# Reworking an antibody interface on a plasmid stabilization protein

The target is a plasmid stabilization system protein from Methylococcaceae, possibly a single domain of it: MKFYFHPQAREELEQAIQFYKSQQAGLEKRFLEAVDDAITRVCRNPLIYRKIDESARKCRLLHFPYAVIFRLASEQIEIVAIMHIRRQPDYWKNRK

The starting antibody Fv is: VH: EVQLVESGGGLVQPGGSLRLSCAASEFYLDFYGMSWVRQAPGKGLEWVSVITEKGKTYYADSVKGRFTISRDNSKNTLYLQMNSLRAEDTGVYYCARDLYTILKYWGQGTLVTVSS VL: DIQMTQSPSSLSASVGDRVTITCQASQDIGSDLNWYQQKPGKAPKLLIFDASYLRTGVPSRFSASGSGTDFTFTISSLQPEDIATYYCHQDKTVPQTFGQGTRLEIK

Backbone model:
Amino acid sequence: MKFYFHPQAREELEQAIQFYKSQQAGLEKRFLEAVDDAITRVCRNPLIYRKIDESARKCRLLHFPYAVIFRLASEQIEIVAIMHIRRQPDYWKNRK
Amino acid sequence: EVQLVESGGGLVQPGGSLRLSCAASEFYLDFYGMSWVRQAPGKGLEWVSVITEKGKTYYADSVKGRFTISRDNSKNTLYLQMNSLRAEDTGVYYCARDLYTILKYWGQGTLVTVSS
Amino acid sequence: DIQMTQSPSSLSASVGDRVTITCQASQDIGSDLNWYQQKPGKAPKLLIFDASYLRTGVPSRFSASGSGTDFTFTISSLQPEDIATYYCHQDKTVPQTFGQGTRLEIK
């Protein structure tokens, strides 16, 4: 199944990359692999992830305190947020 | 699953040109970078070029000025324009999905043969 | 440019053996070192990134370590399906570079 990023989700990803790069060289690469792994799991079997609202679903990253928030739209996956688990759980809700 | 399919390889004389294509499926190119890696017959891997997700391009010294990497996001296709081909450019050319230098998914490769 | 030198260029080992391959960078690359496996007639497959981190789904018999200029790749108990050529790859600077490869065969 194909996927695409909402612009604000892409911004969140970029911010997290810069944060982890600043913490330790190479840590951003491990974070990116965890994101890609989560997106791969979502694209393979999106319906196993329970809805967290009317349309959005959540997939946790391995080893990092983030989740991929996504929606199914016309047989595609929209990545709505790359959400730090300590943020307000619905701050992304109005992303269209 | 992610799939990358190279095409456009073939036999060409020295000084000639070829354009390689890499069709991507199950993801959009505008999020990932894309790389070309080649392998001469019986030899090791040689990095050739990358185009980043922001469109910035980089080349190995051996191909700089002769090869041009590009992409067409509307066709979800990566290209390598190869000009002034030399015998040492002979090899299998792979495209790979590049996530900040991590080459996780590779195509099957396309053979380029440069000989008289 | 950063040169990557692998040792040995080829080796034969028996099933169950511990196999070690080394890679030396011509200058400090920190942990920006990856390991690829290539089976005959196939595209390379990423096994290890960032010097020591296994890609998801790679068997635990594969491991790697190192930083700076000296890196090692280990198969703890060689299996028949591990017949391949193995490459180290630096991604610290452009142009990215691969080692010349290590061909691994079963006795």
């Amino acid at each position: 199944m194909k996927f695409y990023f909402h612009p604000q989700a892409r911004e969140e990803l970029e911010q997290a990359i810069q944060f982890y790069k600043s913490q330790q060289a190479g840590l951003e690469k491990r974070f990116l692999e965890a994101v890609d792994d989560a997106i791969t799991r979502v694209c393979r079997n999106p319906l196993i992830y329970r809805k967290i609202d009317e349309s959005a679903r959540k997939c946790r990253l391995l080893h990092f305190p983030y989740a991929v928030i996504f929606r199914l739209a016309s047989e595609q996956i929209e990545i709505v947020a790359i959400m730090h688990i300590r943020r307000q759980p619905d701050y992304w809700k109005n992303r269209k | 699953e992610v799939q990358l399919v190279e095409s456009g390889g073939g036999l060409v004389q020295p000084g000639g040109s070829l354009r390689l294509s890499c069709a991507a499926s199950e993801f959009y190119l505008d999020f990932y970078g894309m790389s070309w890696v080649r392998q001469a017959p019986g030899k090791g891997l040689e990095w050739v070029s990358v185009i980043t997700e922001k469109g910035k391009t980089y080349y190995a010294d051996s191909v700089k000025g002769r090869f041009t990497i590009s992409r067409d996001n509307s066709k979800n296709t990566l290209y390598l324009q190869m000009n002034s081909l030399r015998a040492e450019d002979t090899g299998v050319y792979y495209c790979a999905r590049d996530l900040y230098t991590i080459l996780k998914y590779w195509g099957q490769g396309t053979l380029v043969t440069v000989s008289s | 440019d950063i040169q990557m030198t692998q040792s040995p260029s080829s080796l034969s080992a028996s099933v169950g053996d511990r196999v070690t391959i080394t890679c030396q960078a011509s200058q400090d690359i920190g942990s920006d070192l990856n390991w690829y496996q290539q089976k005959p007639g196939k595209a390379p497959k990423l096994l290890i990134f960032d010097a020591s981190y296994l890609r998801t789904g790679v068997p635990s018999r594969f491991s790697a370590s190192g930083s700076g200029t000296d890196f090692t790749f280990t198969i703890s108990s060689l299996q028949p399906e591990d017949i391949a050529t193995y490459y180290c790859h630096q991604d610290k600077t452009v142009p990215q570079t691969f080692g010349q490869g290590t061909r691994l065969e079963i006795k």

Antibody residues carry the prefix H: or L: and are numbered sequentially along each chain; unprefixed residues belong to the target. All structures and binding effects here come from computation, not from measurement.

The site spans the target's N-terminal strand and neighboring helices. CDR-H1 lies against Lys2, Phe3, Tyr4 and Phe5. CDR-H2 and CDR-H3 reach helical Glu14, and CDR-H3 also meets a helix face bearing Leu32, Glu33 and Asp36. The light chain covers Lys29 and Arg30 on that helix. Each variant is compared with the working design, initially this starting Fv.

## H:F31W + H:I102E + L:D32E

This combination is predicted to bind far worse. In the working design, H:Phe31 packs against Phe5 and Leu13, H:Ile102 rests on Lys29, and L:Asp32 forms a salt bridge with that lysine. The variant cannot be placed reliably, so its contacts cannot tell us which mutation is responsible.

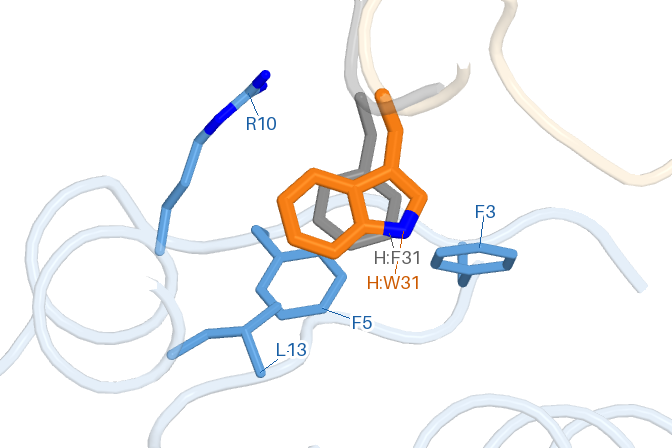
H:F31W near Phe3, Phe5, Arg10 and Leu13, with the old side chain gray, the new one orange and target residues blue. In every panel, a dashed line is a polar contact in that particular model; the text counts only contacts that most of the models share.

## H:E26Q + H:K54Y + H:Y100F

With these mutations the modelled interface deteriorates. H:Gln26 keeps its hydrogen bond to the Met1 backbone but loses the packing. In CDR-H2, H:Tyr54 replaces a salt bridge to Glu14 with a hydrogen bond and packing. H:Phe100 still lies on Ile17 and Leu32 but lacks the hydroxyl that bonded to Glu14. Poorer pairing of that carboxylate may contribute.

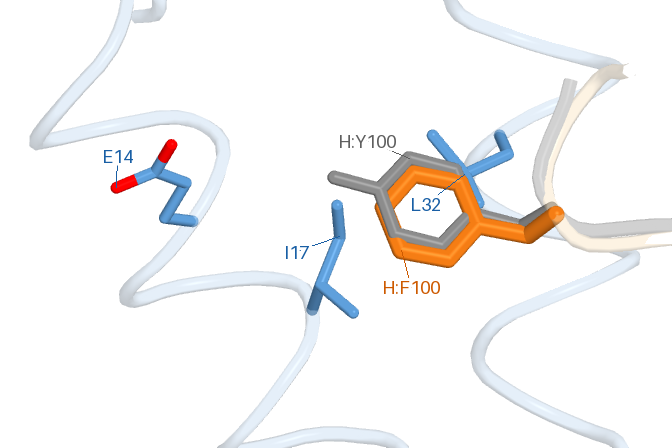
H:Y100F beside Glu14, Ile17 and Leu32.

## L:Y53M

L:Y53M leaves the prediction essentially unchanged and is not kept. This CDR-L2 tyrosine both packs on Arg30 and hydrogen-bonds to it, whereas methionine only packs. The hydrogen bond appears dispensable.

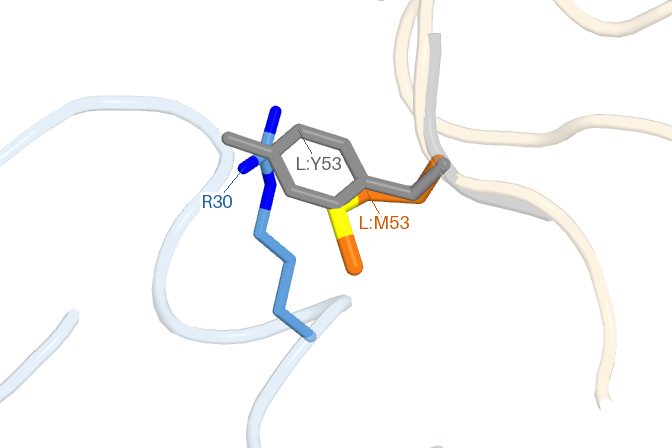
L:Y53M beside Arg30.

## L:S31F + L:Y53N

The pair is computed to be unfavorable. L:Ser31 in CDR-L1 grazes Ala25 and Gly26, and phenylalanine finds no lasting contact there. L:Asn53 packs on Arg30 without the hydrogen bond. H:Phe27 also leaves Phe3, and L:Asp50 leaves Gly26. Since methionine gave up the same hydrogen bond harmlessly, that loss alone is an unlikely explanation.

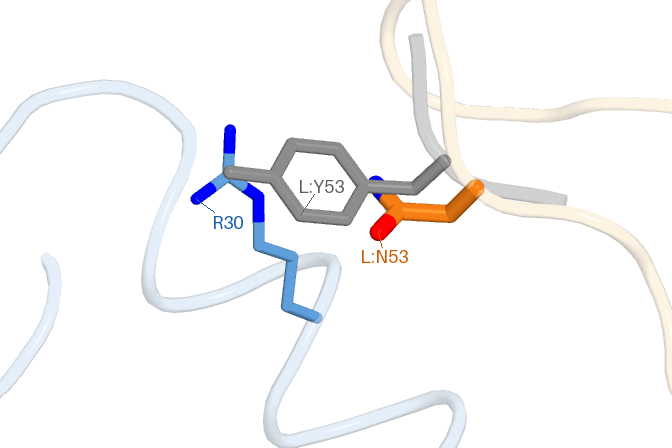
L:Y53N beside Arg30.

## H:D30Q + H:F31D + H:K54Y

This variant comes out behind in the prediction. H:Gln30 loses the backbone hydrogen bond to Arg10, and H:Asp31 only brushes Phe5 and Arg10, giving up the ring's packing on Phe5 and Leu13. H:Tyr54 again reduces the Glu14 salt bridge to a hydrogen bond. A short, charged side chain probably suits the nonpolar patch poorly, though the effects cannot be separated.

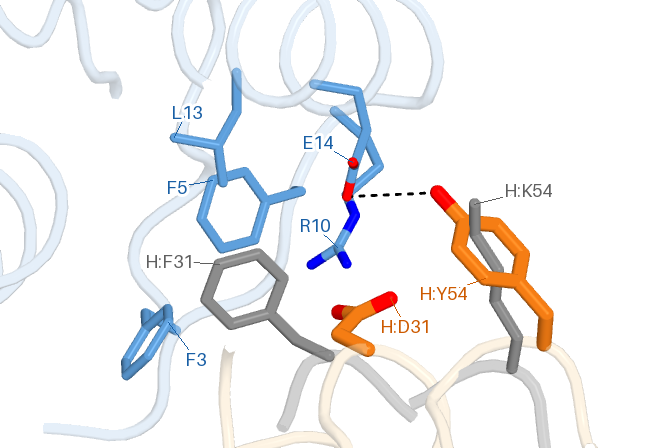
H:F31D and H:K54Y with Phe3, Phe5, Arg10, Leu13 and Glu14.

## H:E53I + L:D32N

The prediction hardly moves with this pair, and the working design stands. H:Ile53 removes a negative charge close to Glu14 but makes only glancing contact with Arg10. L:Asn32 holds Lys29 by a hydrogen bond instead of a salt bridge. A gain and a loss may cancel, or both may be minor.

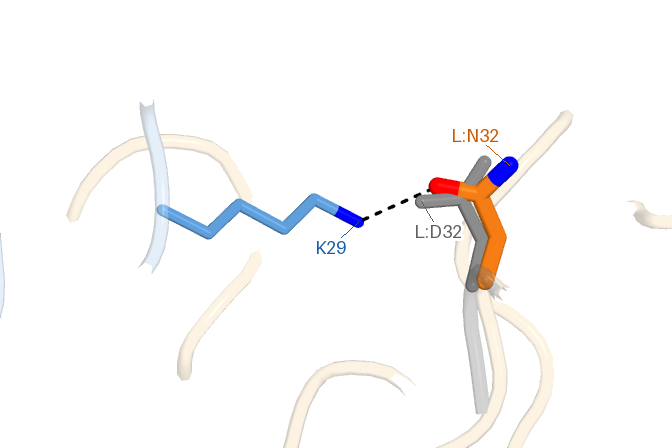
L:D32N beside Lys29.

## H:F31L

H:F31L is computed to be about neutral and is set aside. Leucine packs on Phe3 and Phe5 rather than Phe5 and Leu13, while the H:Phe27 contact with Phe3 and the H:Asp30 bond to Arg10 disappear. An aromatic ring seems unnecessary here.

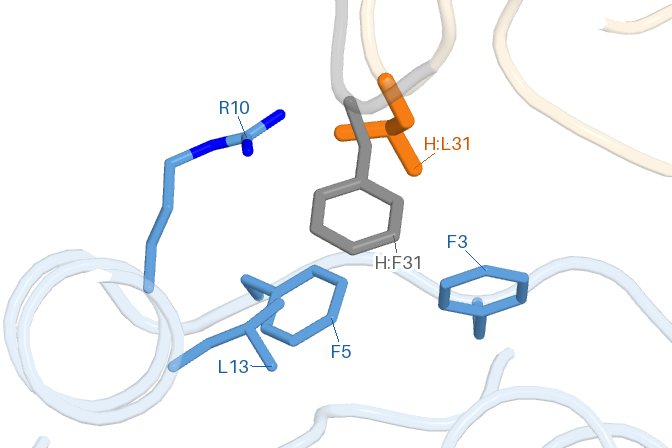
H:F31L among Phe3, Phe5, Arg10 and Leu13.

## H:K104E + L:F49Q

These mutations are computed to be strongly unfavorable. H:Lys104 in CDR-H3 bridges Glu33 and Asp36, and the framework residue L:Phe49 packs on Arg30 and Glu33. No dependable pose emerges for the variant. Repulsion between the new glutamate and the target's carboxylates is plausible, although losing the ring could matter too.

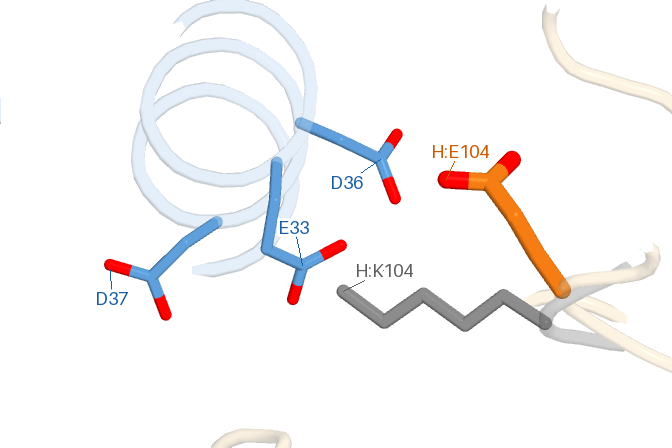
H:K104E near Glu33, Asp36 and Asp37, with the variant overlaid on the earlier design's pose.

## H:I102D + H:K104S

The modelled interface deteriorates with this CDR-H3 pair. H:Asp102 gives up packing on Lys29 and sits near the like-charged Glu33. H:Ser104 makes no persistent contact, so the bridges to Glu33 and Asp36 go, as does the H:Tyr100 bond to Glu14. Making this loop more negative probably conflicts with the acidic helix face.

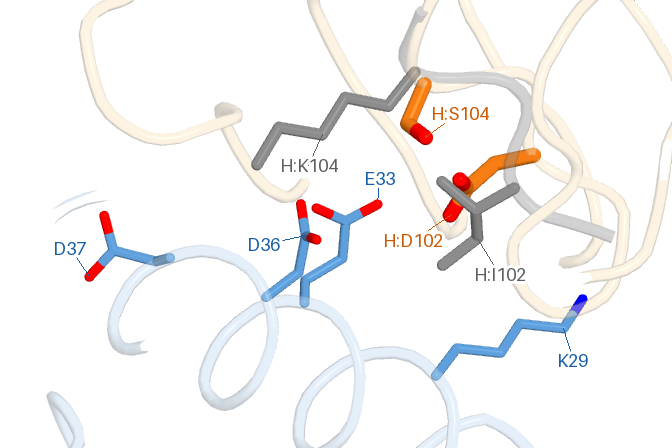
H:I102D and H:K104S with Lys29, Glu33, Asp36 and Asp37.

## H:Y100R

H:Y100R is predicted to bind better and becomes the working design. Arginine turns the hydrogen bond with Glu14 into a salt bridge and still packs on Leu32, although it leaves Ile17. Elsewhere, L:Phe49 gains Lys29, H:Phe27 loses Phe3, and L:Tyr53 loses its bond to Arg30. Arginine likely fits because its aliphatic stem covers the leucine while its charged tip pairs with the glutamate.

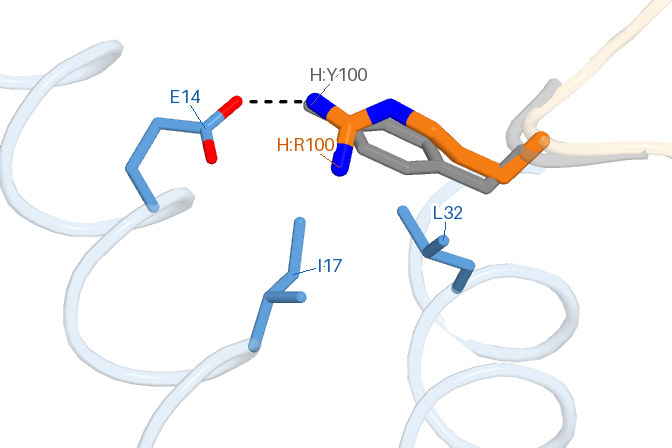
H:Y100R beside Glu14, Ile17 and Leu32.

## L:R55K

L:R55K makes no appreciable difference to the prediction and is not adopted. Both basic side chains merely skim Glu33 from CDR-L2.

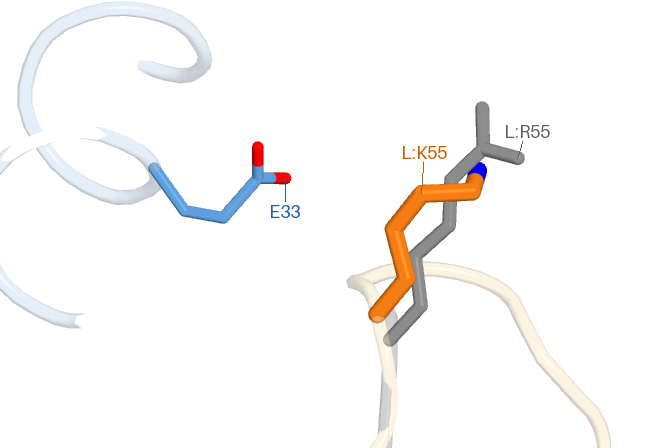
L:R55K near Glu33.

## L:F49R

With L:F49R the modelled interface deteriorates sharply. Phenylalanine packs across Lys29, Arg30 and Glu33. Arginine leaves Lys29 and forms a salt bridge with Glu33, as L:Arg55 now does, but it also brings positive charge close to Arg30. The bridges from H:Lys104 to Glu33 and from L:Asp50 to Arg30 both break. The new charge seems to disrupt an already well-paired network.

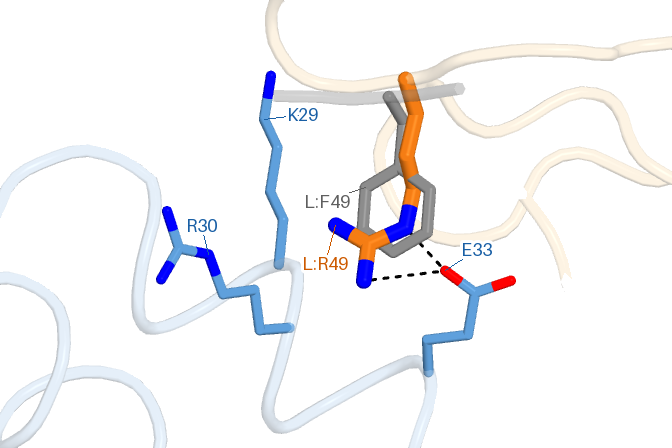
L:F49R with Lys29, Arg30 and Glu33.

## H:F31L + H:R100L

This pair is predicted to bind worse. H:Leu31 retains only Arg10 from a patch that also included Phe3, Phe5 and Leu13. H:Leu100 packs on Glu28, Lys29 and Leu32 but cannot pair with Glu14. Because H:F31L alone was neutral in the earlier background, the lost salt bridge is the likelier cause.

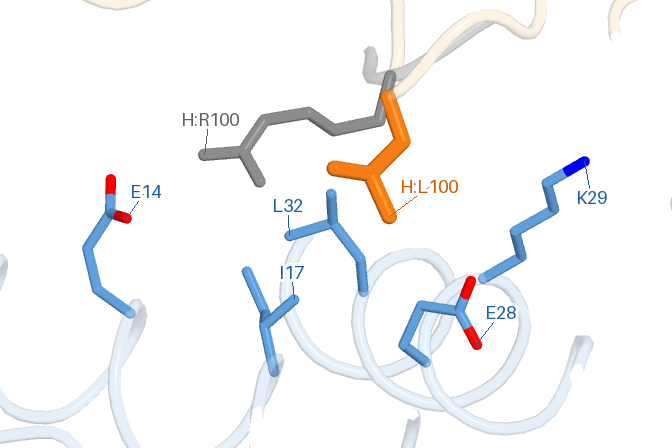
H:R100L with Glu14, Ile17, Glu28, Lys29 and Leu32.

## L:S31I

L:S31I comes out behind in the prediction. Isoleucine packs on Ala25, which serine only grazed, but L:Asp50 switches its salt bridge from Arg30 to Lys29. Extra bulk beside this target loop may unsettle CDR-L2, consistent with the earlier phenylalanine variant.

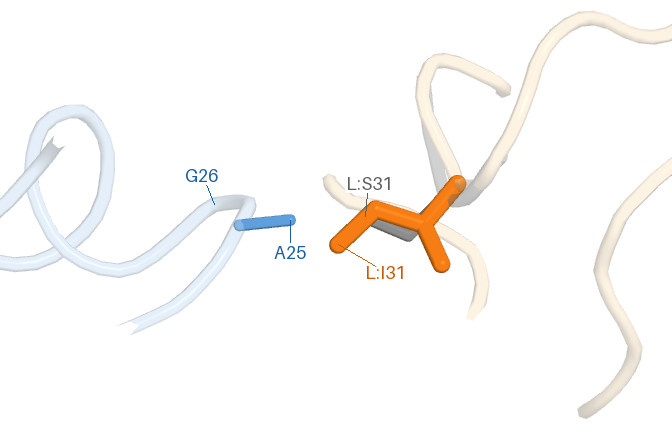
L:S31I beside Ala25 and Gly26.

## H:F31Q + H:Y105S

The modelled interface improves, and both mutations join the working design. H:Gln31 gives up Phe3 and Leu13, packs on Tyr4, Phe5 and Arg10, and hydrogen-bonds to the Phe5 backbone. H:Ser105 loses the tyrosine's by now marginal contact with Asp36 and Thr40.

Nearby, H:Glu26 gains hydrogen bonds to the Lys2 and Phe3 backbone, and H:Phe27 returns to Phe3, while H:Tyr32 releases Asp36 and H:Leu99 releases Leu32. Better pairing along the strand could explain the gain, but neither mutation is tested alone.

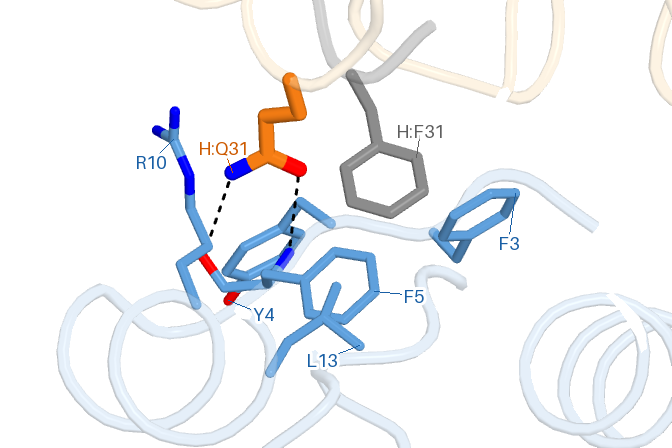
H:F31Q with Phe3, Tyr4, Phe5, Arg10 and Leu13.

## H:F27P

H:F27P is predicted to bind much worse. Proline abandons Phe3 and scarcely reaches Lys2. The H:Glu26 bonds to the strand backbone vanish, along with H:Tyr28 packing on Lys2. Earlier variants lost the Phe3 contact without a net penalty, so proline's constrained backbone probably does the damage by distorting CDR-H1.

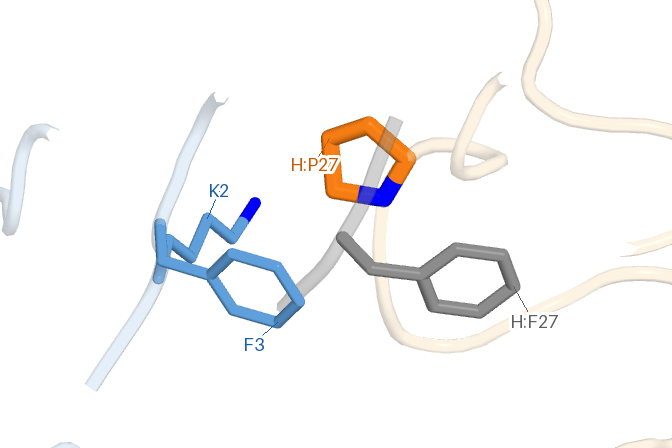
H:F27P near Lys2 and Phe3.

## L:D32N + L:F49I + L:R55K

This set is computed to be favorable and is carried forward. L:Asn32 exchanges the Lys29 salt bridge for a hydrogen bond, L:Ile49 keeps Lys29 and Glu33 but vacates Arg30, and L:Lys55 now packs on Glu33. Arg30 loses its bond to L:Tyr53 but gains one from L:Ser52, plus packing from L:Asp50, while L:Tyr53 settles against Glu33. The smaller L:Ile49 may let CDR-L2 fit more closely, though this variant does not isolate it.

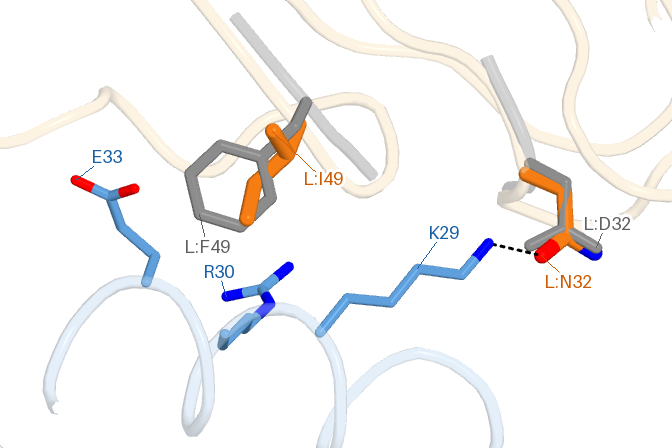
L:F49I and L:D32N with Lys29, Arg30 and Glu33.

## L:I49Y

L:I49Y is computed to be unfavorable, so isoleucine stays. Tyrosine reaches Arg30 as well as Lys29 and Glu33, and the L:Tyr53 hydrogen bond returns. However, the L:Ser52 bond and the new packing by L:Asp50 and L:Tyr53 disappear. This reversal supports the idea that a ring here crowds CDR-L2.

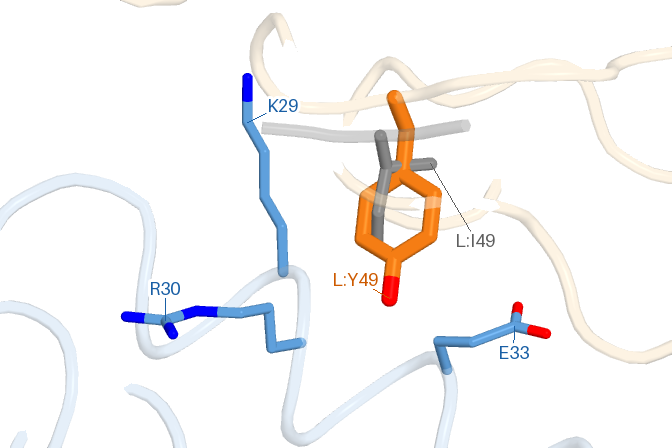
L:I49Y with Lys29, Arg30 and Glu33.

## The resulting design

The best design carries H:F31Q + H:Y100R + H:Y105S + L:D32N + L:F49I + L:R55K. It is predicted to bind far better than the start, with a confidently modelled interface.

Its sequence is: VH: EVQLVESGGGLVQPGGSLRLSCAASEFYLDQYGMSWVRQAPGKGLEWVSVITEKGKTYYADSVKGRFTISRDNSKNTLYLQMNSLRAEDTGVYYCARDLRTILKSWGQGTLVTVSS VL: DIQMTQSPSSLSASVGDRVTITCQASQDIGSNLNWYQQKPGKAPKLLIIDASYLKTGVPSRFSASGSGTDFTFTISSLQPEDIATYYCHQDKTVPQTFGQGTRLEIK

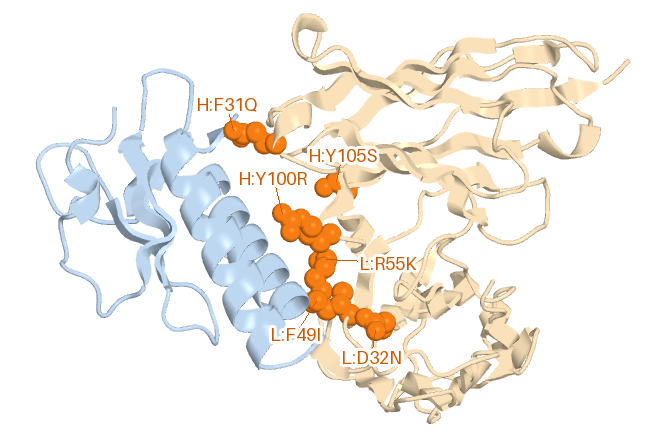
The whole final complex, with the target pale blue, the binder pale orange and side chains that differ from the start as orange spheres.

## What the predictions favor on this target

Along the N-terminal strand, the predictions favor backbone hydrogen bonds from H:Glu26 and H:Gln31, with aromatic packing from H:Phe27, H:Tyr28 and H:Tyr32. Proline at H:27 is best avoided.

The acidic helical residues call for basic partners in CDR-H3: H:Arg100 for Glu14, H:Arg97 for Asp36, and H:Lys104 for Glu33 and Asp36. Variants that remove the charge at H:100 or H:104, or put an acid at H:102 or H:104, all fare worse, though always alongside other mutations.

Around Lys29 and Arg30, the favored arrangement keeps L:Asp91 and L:Asp50 as their respective partners, with nonpolar packing on Lys29 from H:Ile102 and L:Ile49. The predictions prefer a compact hydrophobe at L:49 to arginine or tyrosine, and a small side chain at L:31. At both positions, a side chain that gains a contact can cost its neighbors theirs.